Student: How does an antibody grip a surface where greasy side chains lie among both positive and negative charges?

Tutor: That is the problem on this bacterial transposase. The site joins strands rich in leucine and arginine to a helical stretch carrying acidic residues, and burying a charge without a partner is costly. All structures and binding effects here are predicted, not measured.

Student: The target sequence is: MELYGGIDLHSNNNVVVLTDEQDQMLLRRRLLNRLDRVLEELEPYREDIKGLVVESTYNWYQYWLVDSLIEAGF

The starting antibody Fv is: VH: EVQLQQSGAELVKAGASVKLSCPASGLISPYQWSHWVKQRPEQGLEWIGRILLKNGYKKFDPKFQGKATITADTSSNTAYLQLSSLTSEDTAVYYCARIVVNLEPYWGQGTTLTVSS VL: DIQMTQSSSSFSVSLGDRVTITCKATEDIGEDLAWYQQKPGSAPRLLISGASTLQTGVPSRFSGSGSGKDYTLSITSLQTEDVATYYCQQDFSYPWTFGGGTKLEIK

Computed backbone of the complex, before any changes:
Amino acid sequence: MELYGGIDLHSNNNVVVLTDEQDQMLLRRRLLNRLDRVLEELEPYREDIKGLVVESTYNWYQYWLVDSLIEAGF
Amino acid sequence: EVQLQQSGAELVKAGASVKLSCPASGLISPYQWSHWVKQRPEQGLEWIGRILLKNGYKKFDPKFQGKATITADTSSNTAYLQLSSLTSEDTAVYYCARIVVNLEPYWGQGTTLTVSS
Amino acid sequence: DIQMTQSSSSFSVSLGDRVTITCKATEDIGEDLAWYQQKPGSAPRLLISGASTLQTGVPSRFSGSGSGKDYTLSITSLQTEDVATYYCQQDFSYPWTFGGGTKLEIK
């Protein structure tokens, strides 16, 4: 099973979505701008995630989040 | 139609163990979360933990570490709750629920556990 | 752990009343709050998720609001089928926790 995700950054929260190869949604959460919350929500699906896309309005949270996801192995 | 048919009521002696089951039918998603919730008589609800059926990833309330074990069998679409070293404080109704994104939560009818001395 | 406090354990209410049930968290939970209804002998029923999102099939007389640590469930024009116990629950951080419940009783 292959999962693909998107993270849409907002100034005060993130929307995290995961879908499978049939576009069935498996995760949709509006999270505060806290990396530990984003990572916690992704961890159950780690082995099945094939790609993540981070979309952002321009802000410093984007760099911190992307670096942290890479550091966590995503 | 989705149905969660929890195992029947149990009367068990203190010190023993019990394994409660929660098979689900009519729910096809490979990414189902099974939750267990405890309710003692005239008490509120306590979340015990959850398990992702596909891969066994689980989280527990720390106060149930060592008391409760949650497992799942993906082939039979069944979640299990095992309680060990039973005491009178384990006398409760245990609910299971299945949660899939974008679907309403599905709840079992509850299993009544009575622990006798 | 985040503790959830419902300050009233019970309310005596009349049909047609507007009822407000409160729930307070020990930390900011970012609107990650659910409200459940439970009738005797039955499993809990999810009414509201995300502090304010009404679930499918739940009558529009139910509404939720709040932010930070303070949340409310409102029932306008109380009906007989609304007599139940109501629980809040946070799903912001593990372990997820419930409030102690608020029971509505007809006077």

Where does it sit?

Tutor: The heavy chain covers target M1, L3, L26, P44 and Y45, while the light chain faces target R29, R30, L32, R37 and E40. Numbering is sequential along each chain. Antibody residues are always labelled heavy or light, and unlabelled ones are the target's. Each trial is compared with the best design so far, the reference.

Student: What does heavy V101A + light G30S do?

Tutor: By the score it ties, so the reference stays. In CDR-H3, alanine keeps the valine's contact with L26 but gives up M25. The serine in CDR-L1 finds no steady partner, where glycine only grazed L32.

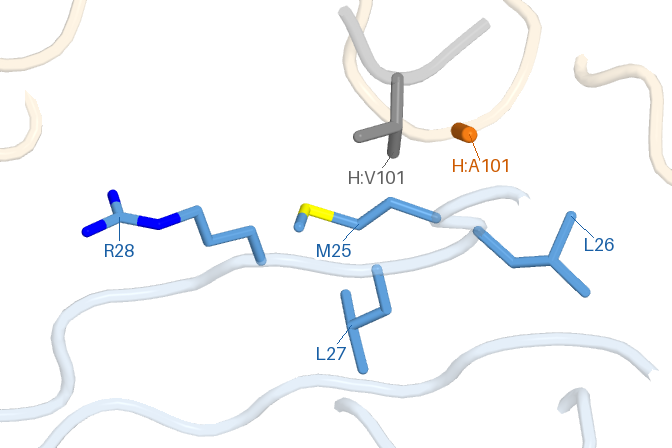
Heavy V101A beside target M25 to R28, with the old side chain gray, the new one orange and target residues blue. Dashes in these pictures mark polar contacts in a single prediction; only those that persist from model to model count as bonds in the text.

Student: And heavy Y57F + light D91N + light S93D?

Tutor: Level again, and not kept. Phenylalanine in CDR-H2 lies against E43 and P44 as tyrosine does, suggesting the hydroxyl is dispensable. In CDR-L3, light N91 loses the salt bridge and backbone hydrogen bond to R29, and light D93 has no lasting contact.

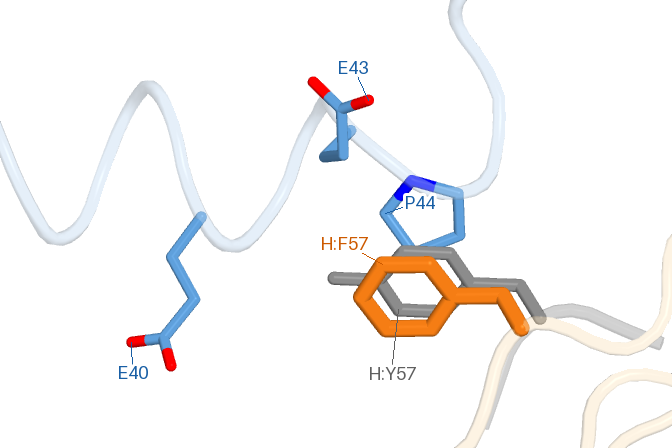
Heavy Y57F with target E40, E43 and P44.

Student: What about heavy V101N + light G30V?

Tutor: That pair is superior by the score and becomes the reference. Asparagine only brushes Q24, M25 and L26, and the new valine skims R30 and L32. Heavy P30 and heavy Y31 gain packing on M1 and D48 respectively, while light D91 loses its salt bridge. These contacts don't clearly explain the gain.

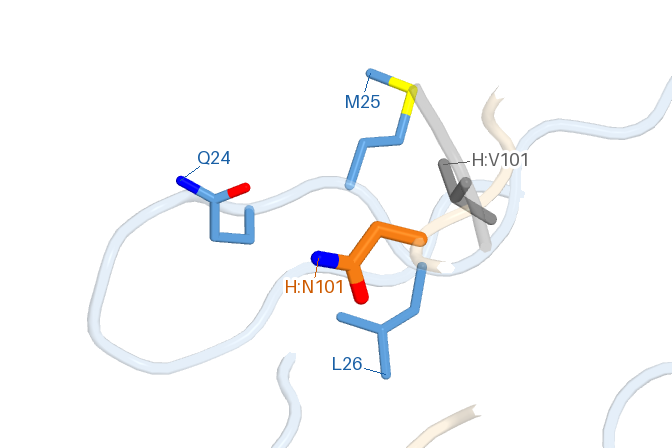
Heavy V101N near target Q24, M25 and L26, with the old binder laid onto the new pose.

Student: Heavy W33Y + heavy Y57I + heavy K59R?

Tutor: The result is inferior by the score, and we discard it. In the reference, heavy W33 and heavy Y57 both rest on P44, the tryptophan hydrogen-bonds to Y45, and heavy K59 pairs with E40. The variant has no reliable placement, so no single change can be blamed.

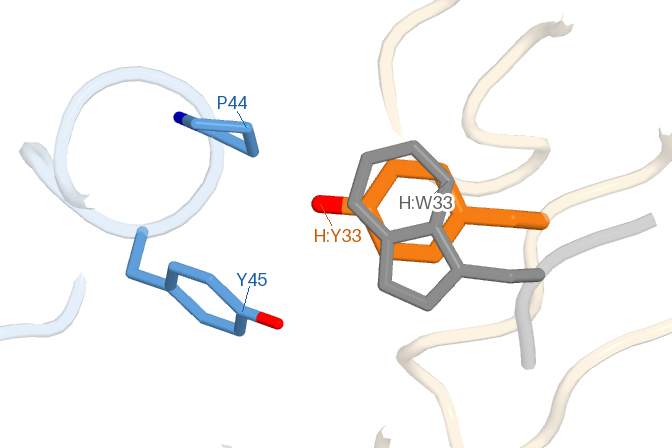
Heavy W33Y with target P44 and Y45.

Student: How does heavy Y57K + heavy N101S + light S93H fare?

Tutor: It too is inferior, with no trustworthy pose, and the reference stands. Heavy N101 and light S93 were only in faint contact, so I suspect the loss of the ring over E43 and P44. A flexible lysine offers proline no flat face.

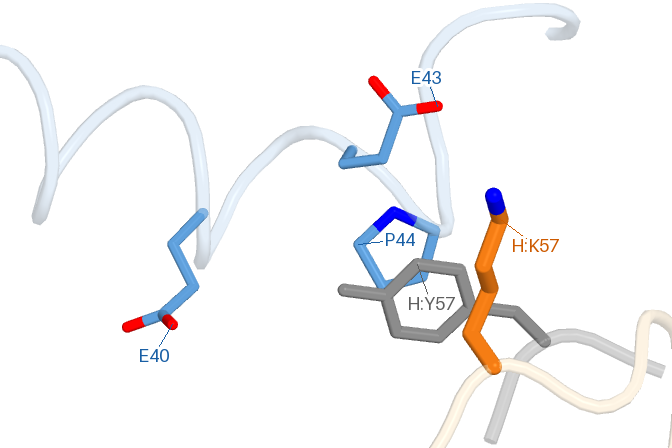
Heavy Y57K with target E40, E43 and P44.

Student: Take heavy K54R + light F92Y + light Y94P.

Tutor: The score rates this superior, and all three carry forward. Arginine keeps the salt bridge to D48 and adds packing on M1. Light F92 lay against L32 and R37; the tyrosine lies on L31 and hydrogen-bonds to the L32 backbone, while its own backbone bonds to R29 as well as R37. Proline leaves less contact with E40. The added hydrogen bonds may help, but the credit is shared.

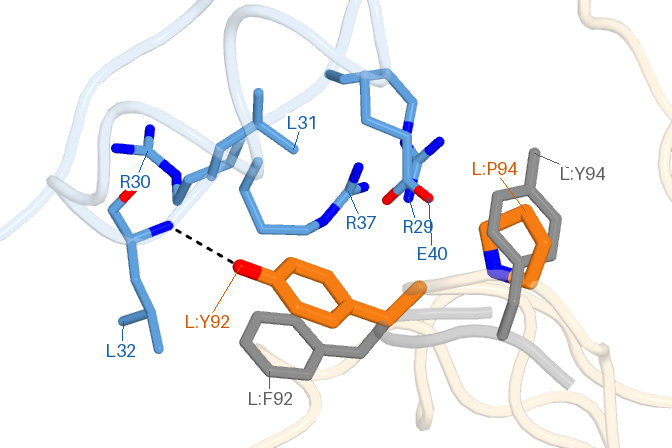
Light F92Y and light Y94P with target R29 to L32, R37 and E40.

Student: What follows from light D32Q + light Y92W?

Tutor: An inferior design by the score, which is dropped. Neutral glutamine cannot keep the salt bridge to R29. Tryptophan spreads over R30, L31 and L32 but loses the hydrogen bonds to L32 and R37. Extra bulk apparently doesn't repay the lost polar contacts.

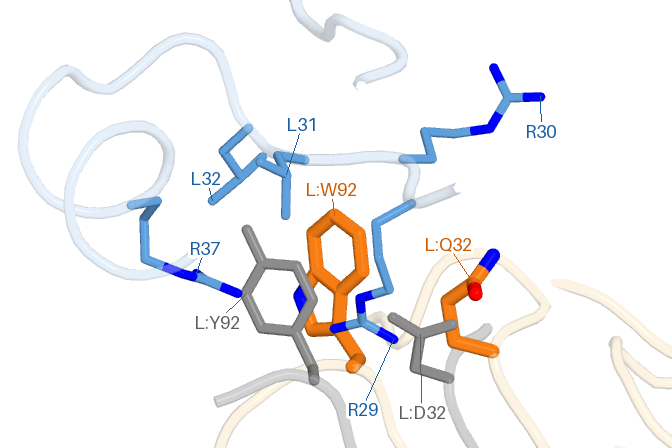
Light Y92W and light D32Q with target R29 to L32 and R37.

Student: And heavy P30L + heavy W33F + light D32Y?

Tutor: This set is superior by the score and is the new reference. Light Y32 trades the salt bridge for packing on R29 and a hydrogen bond to the R30 backbone. An aromatic ring can lie along an arginine, which may compensate for the lost charge. In CDR-H1, phenylalanine packs against P44 and Y45 without the old hydrogen bond, and leucine has less contact with M1 than proline had. No change is isolated.

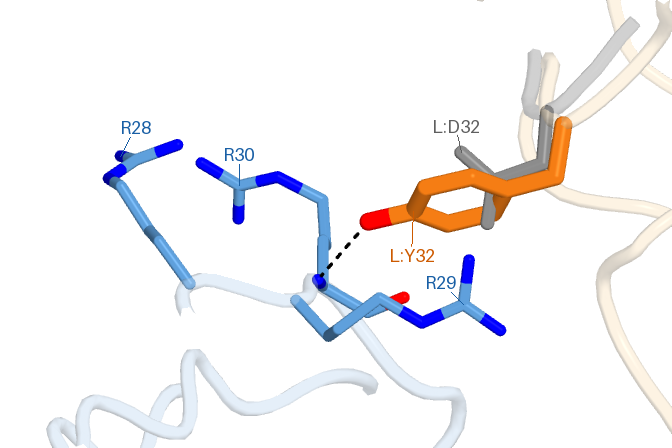
Light D32Y with target R28, R29 and R30.

Student: What about heavy F33H + heavy G56S + heavy N102D?

Tutor: Far inferior by the score, so none is kept. No dependable pose emerges. Heavy G56 had no steady contact and heavy N102 just grazed L26, which makes a polar histidine against P44 and Y45 a plausible cause. Replacing glycine could also strain its loop.

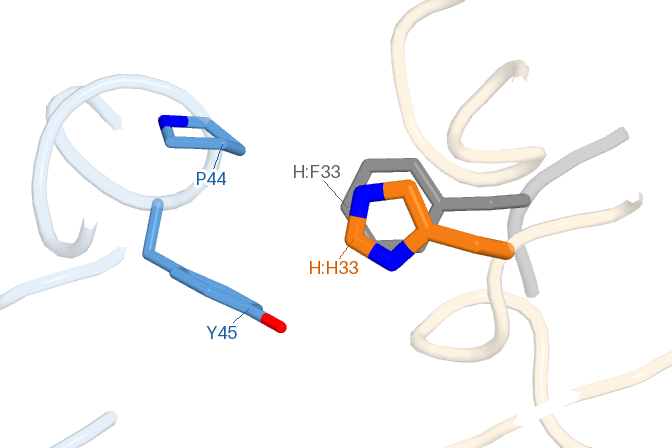
Heavy F33H with target P44 and Y45.

Student: Heavy Y31L + heavy N101I + light P94L?

Tutor: The score is essentially unchanged, as is the reference. Heavy L31 touches M1 and L26, giving up L3, Y45 and the hydrogen bond to D48. Isoleucine replaces the asparagine's bond to the L26 backbone, present in this reference, with packing on L26, L27 and Y45. Light L94 hardly reaches E40. Gains and losses may cancel.

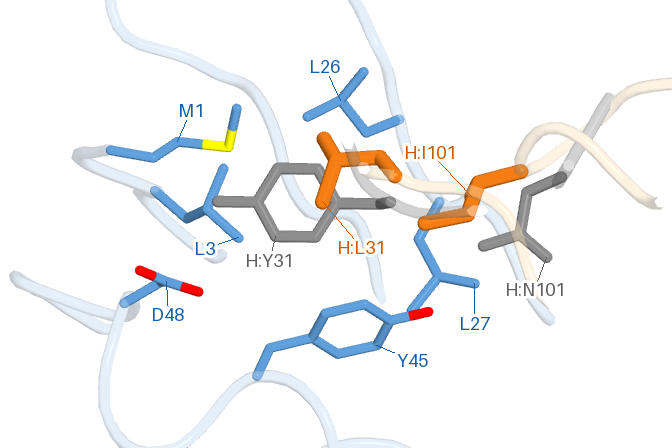
Heavy Y31L and heavy N101I with target M1, L3, L26, L27, Y45 and D48.

Student: How about heavy F33V + light D28E + light Y32D?

Tutor: By the score that is far inferior, and it is set aside. The rings against P44 and Y45 and against R29 disappear together, and the aspartate touching L32 is lengthened. With no credible pose, I can only infer that losing the rings hurts.

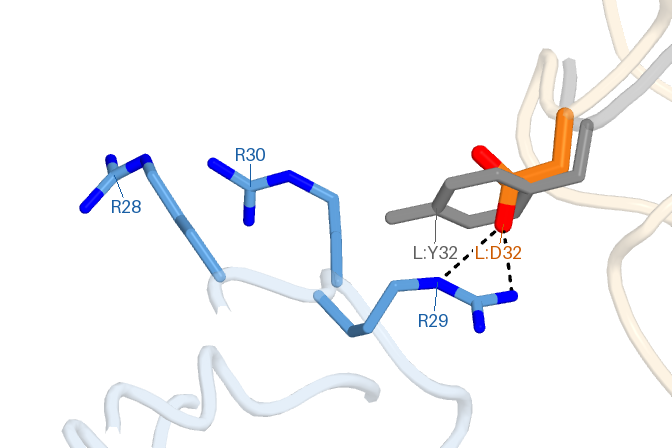
Light Y32D with target R28, R29 and R30.

Student: And heavy L30M + heavy N102R + light D91N?

Tutor: It scores about even and isn't adopted. Methionine settles more fully on M1, and arginine reaches L27. Light N91 retains the hydrogen bond to R29, which uses its backbone and so needs no particular side chain. The extra packing brings no evident reward.

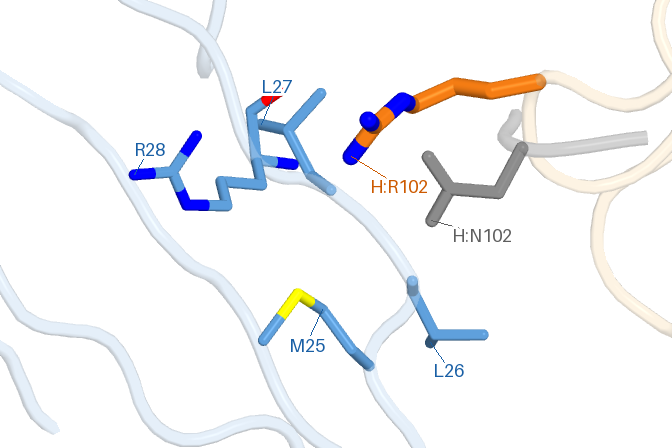
Heavy N102R with target M25 to R28.

Student: What does heavy L30P + heavy N101V + light Y32N give?

Tutor: The score marks it inferior, so we keep the reference. Proline regains M1, while valine packs on L26 and L27 but loses the bond to the L26 backbone. Light N32 hydrogen-bonds to R29 and the R30 backbone, yet has no ring to lay on R29. Either loss could matter.

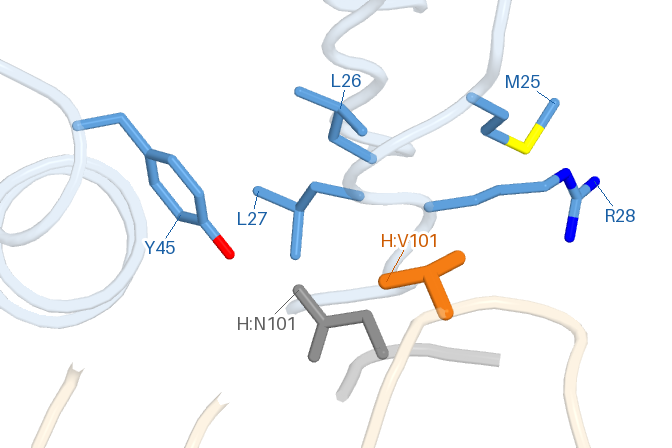
Heavy N101V with target M25 to R28 and Y45.

Student: Heavy Y31W + light Y32F + light Y92Q?

Tutor: This one is far inferior by the score and is rejected. Heavy W31 keeps broad packing but loses the hydrogen bond to D48. Light F32 shifts to R30 and L31 without bonding to the R30 backbone. Light Q92 keeps only its backbone bond to R37. Three tyrosine hydroxyls go at once, and their combined loss probably contributes.

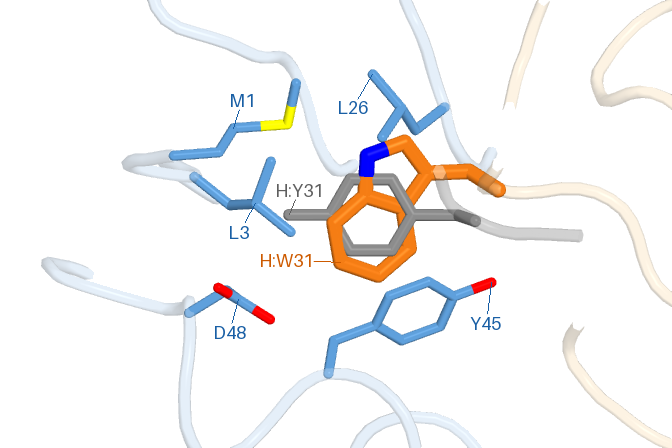
Heavy Y31W with target M1, L3, L26, Y45 and D48.

Student: What about heavy K58T + heavy N102D + light P95A?

Tutor: It proves superior by the score and takes over as the reference. Where asparagine grazed L26, aspartate packs on L27 and R29 and forms a salt bridge with R29. The other two positions have no steady contact before or after, so the charge pair is the likeliest explanation, though loop effects remain possible. Heavy N102D also appeared in the unsuccessful trial with heavy F33H, so its company matters.

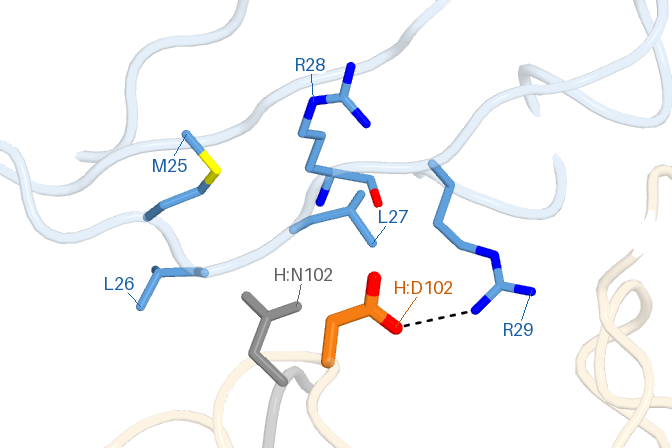
Heavy N102D with target M25 to R29.

Student: And heavy Y57D + light P94L?

Tutor: That is inferior by the score and is not retained. Leucine touches E40 as proline does, but aspartate loses E43 and scarcely meets P44. Removing the ring and placing an acid near E43 probably accounts for the decline.

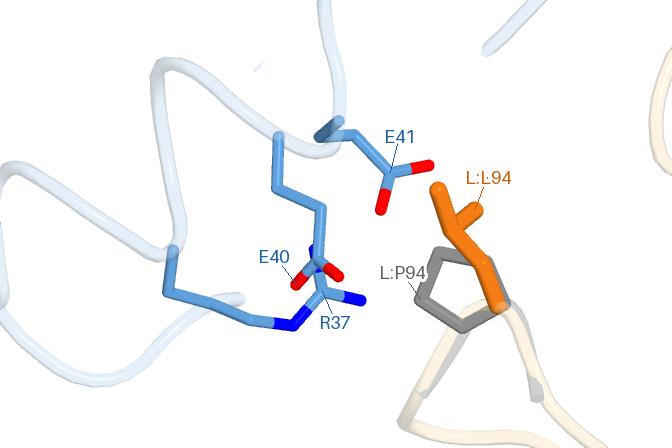
Light P94L with target R37, E40 and E41.

Student: Which design is best overall?

Tutor: The reference that gained heavy K58T + heavy N102D + light P95A. It is far superior to the start by the score, though its predicted interface is only moderately confident.

Its sequence is: VH: EVQLQQSGAELVKAGASVKLSCPASGLISLYQFSHWVKQRPEQGLEWIGRILLRNGYTKFDPKFQGKATITADTSSNTAYLQLSSLTSEDTAVYYCARIVNDLEPYWGQGTTLTVSS VL: DIQMTQSSSSFSVSLGDRVTITCKATEDIVEYLAWYQQKPGSAPRLLISGASTLQTGVPSRFSGSGSGKDYTLSITSLQTEDVATYYCQQDYSPAWTFGGGTKLEIK

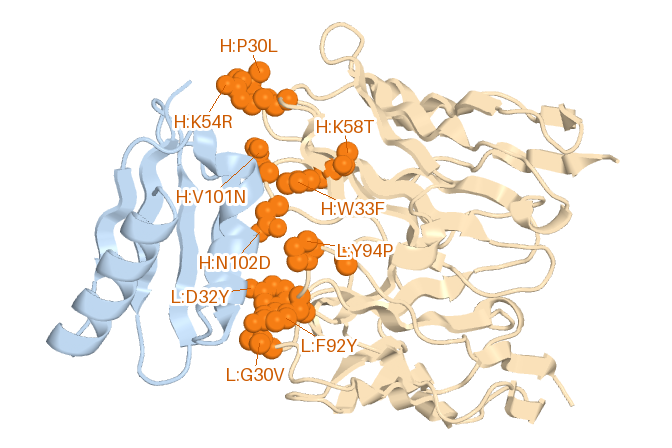
The whole final complex, with the target pale blue, the binder pale orange and side chains that differ from the start as orange spheres.

Student: So what does this target want from a binder?

Tutor: The predictions favor rings around P44: phenylalanine or tryptophan at heavy 33, and tyrosine or phenylalanine at heavy 57. Along the strand from R29 to L32, they favor tyrosines at light 32 and light 92, which both pack and hydrogen-bond to the target's backbone. Charges pair up as well, with heavy D102 and light D91 meeting R29, heavy R54 meeting D48, and heavy K59 meeting E40. Heavy Y31 covers the patch of M1, L3, L26 and Y45, although leucine there is tolerated alongside other changes.

Heavy 30, heavy 101 and light 94 seem more permissive. The predictions argue against aliphatic or charged residues at heavy 57, histidine or valine at heavy 33, and giving up either of those light-chain tyrosines. Since every trial combines changes, these preferences remain inferences.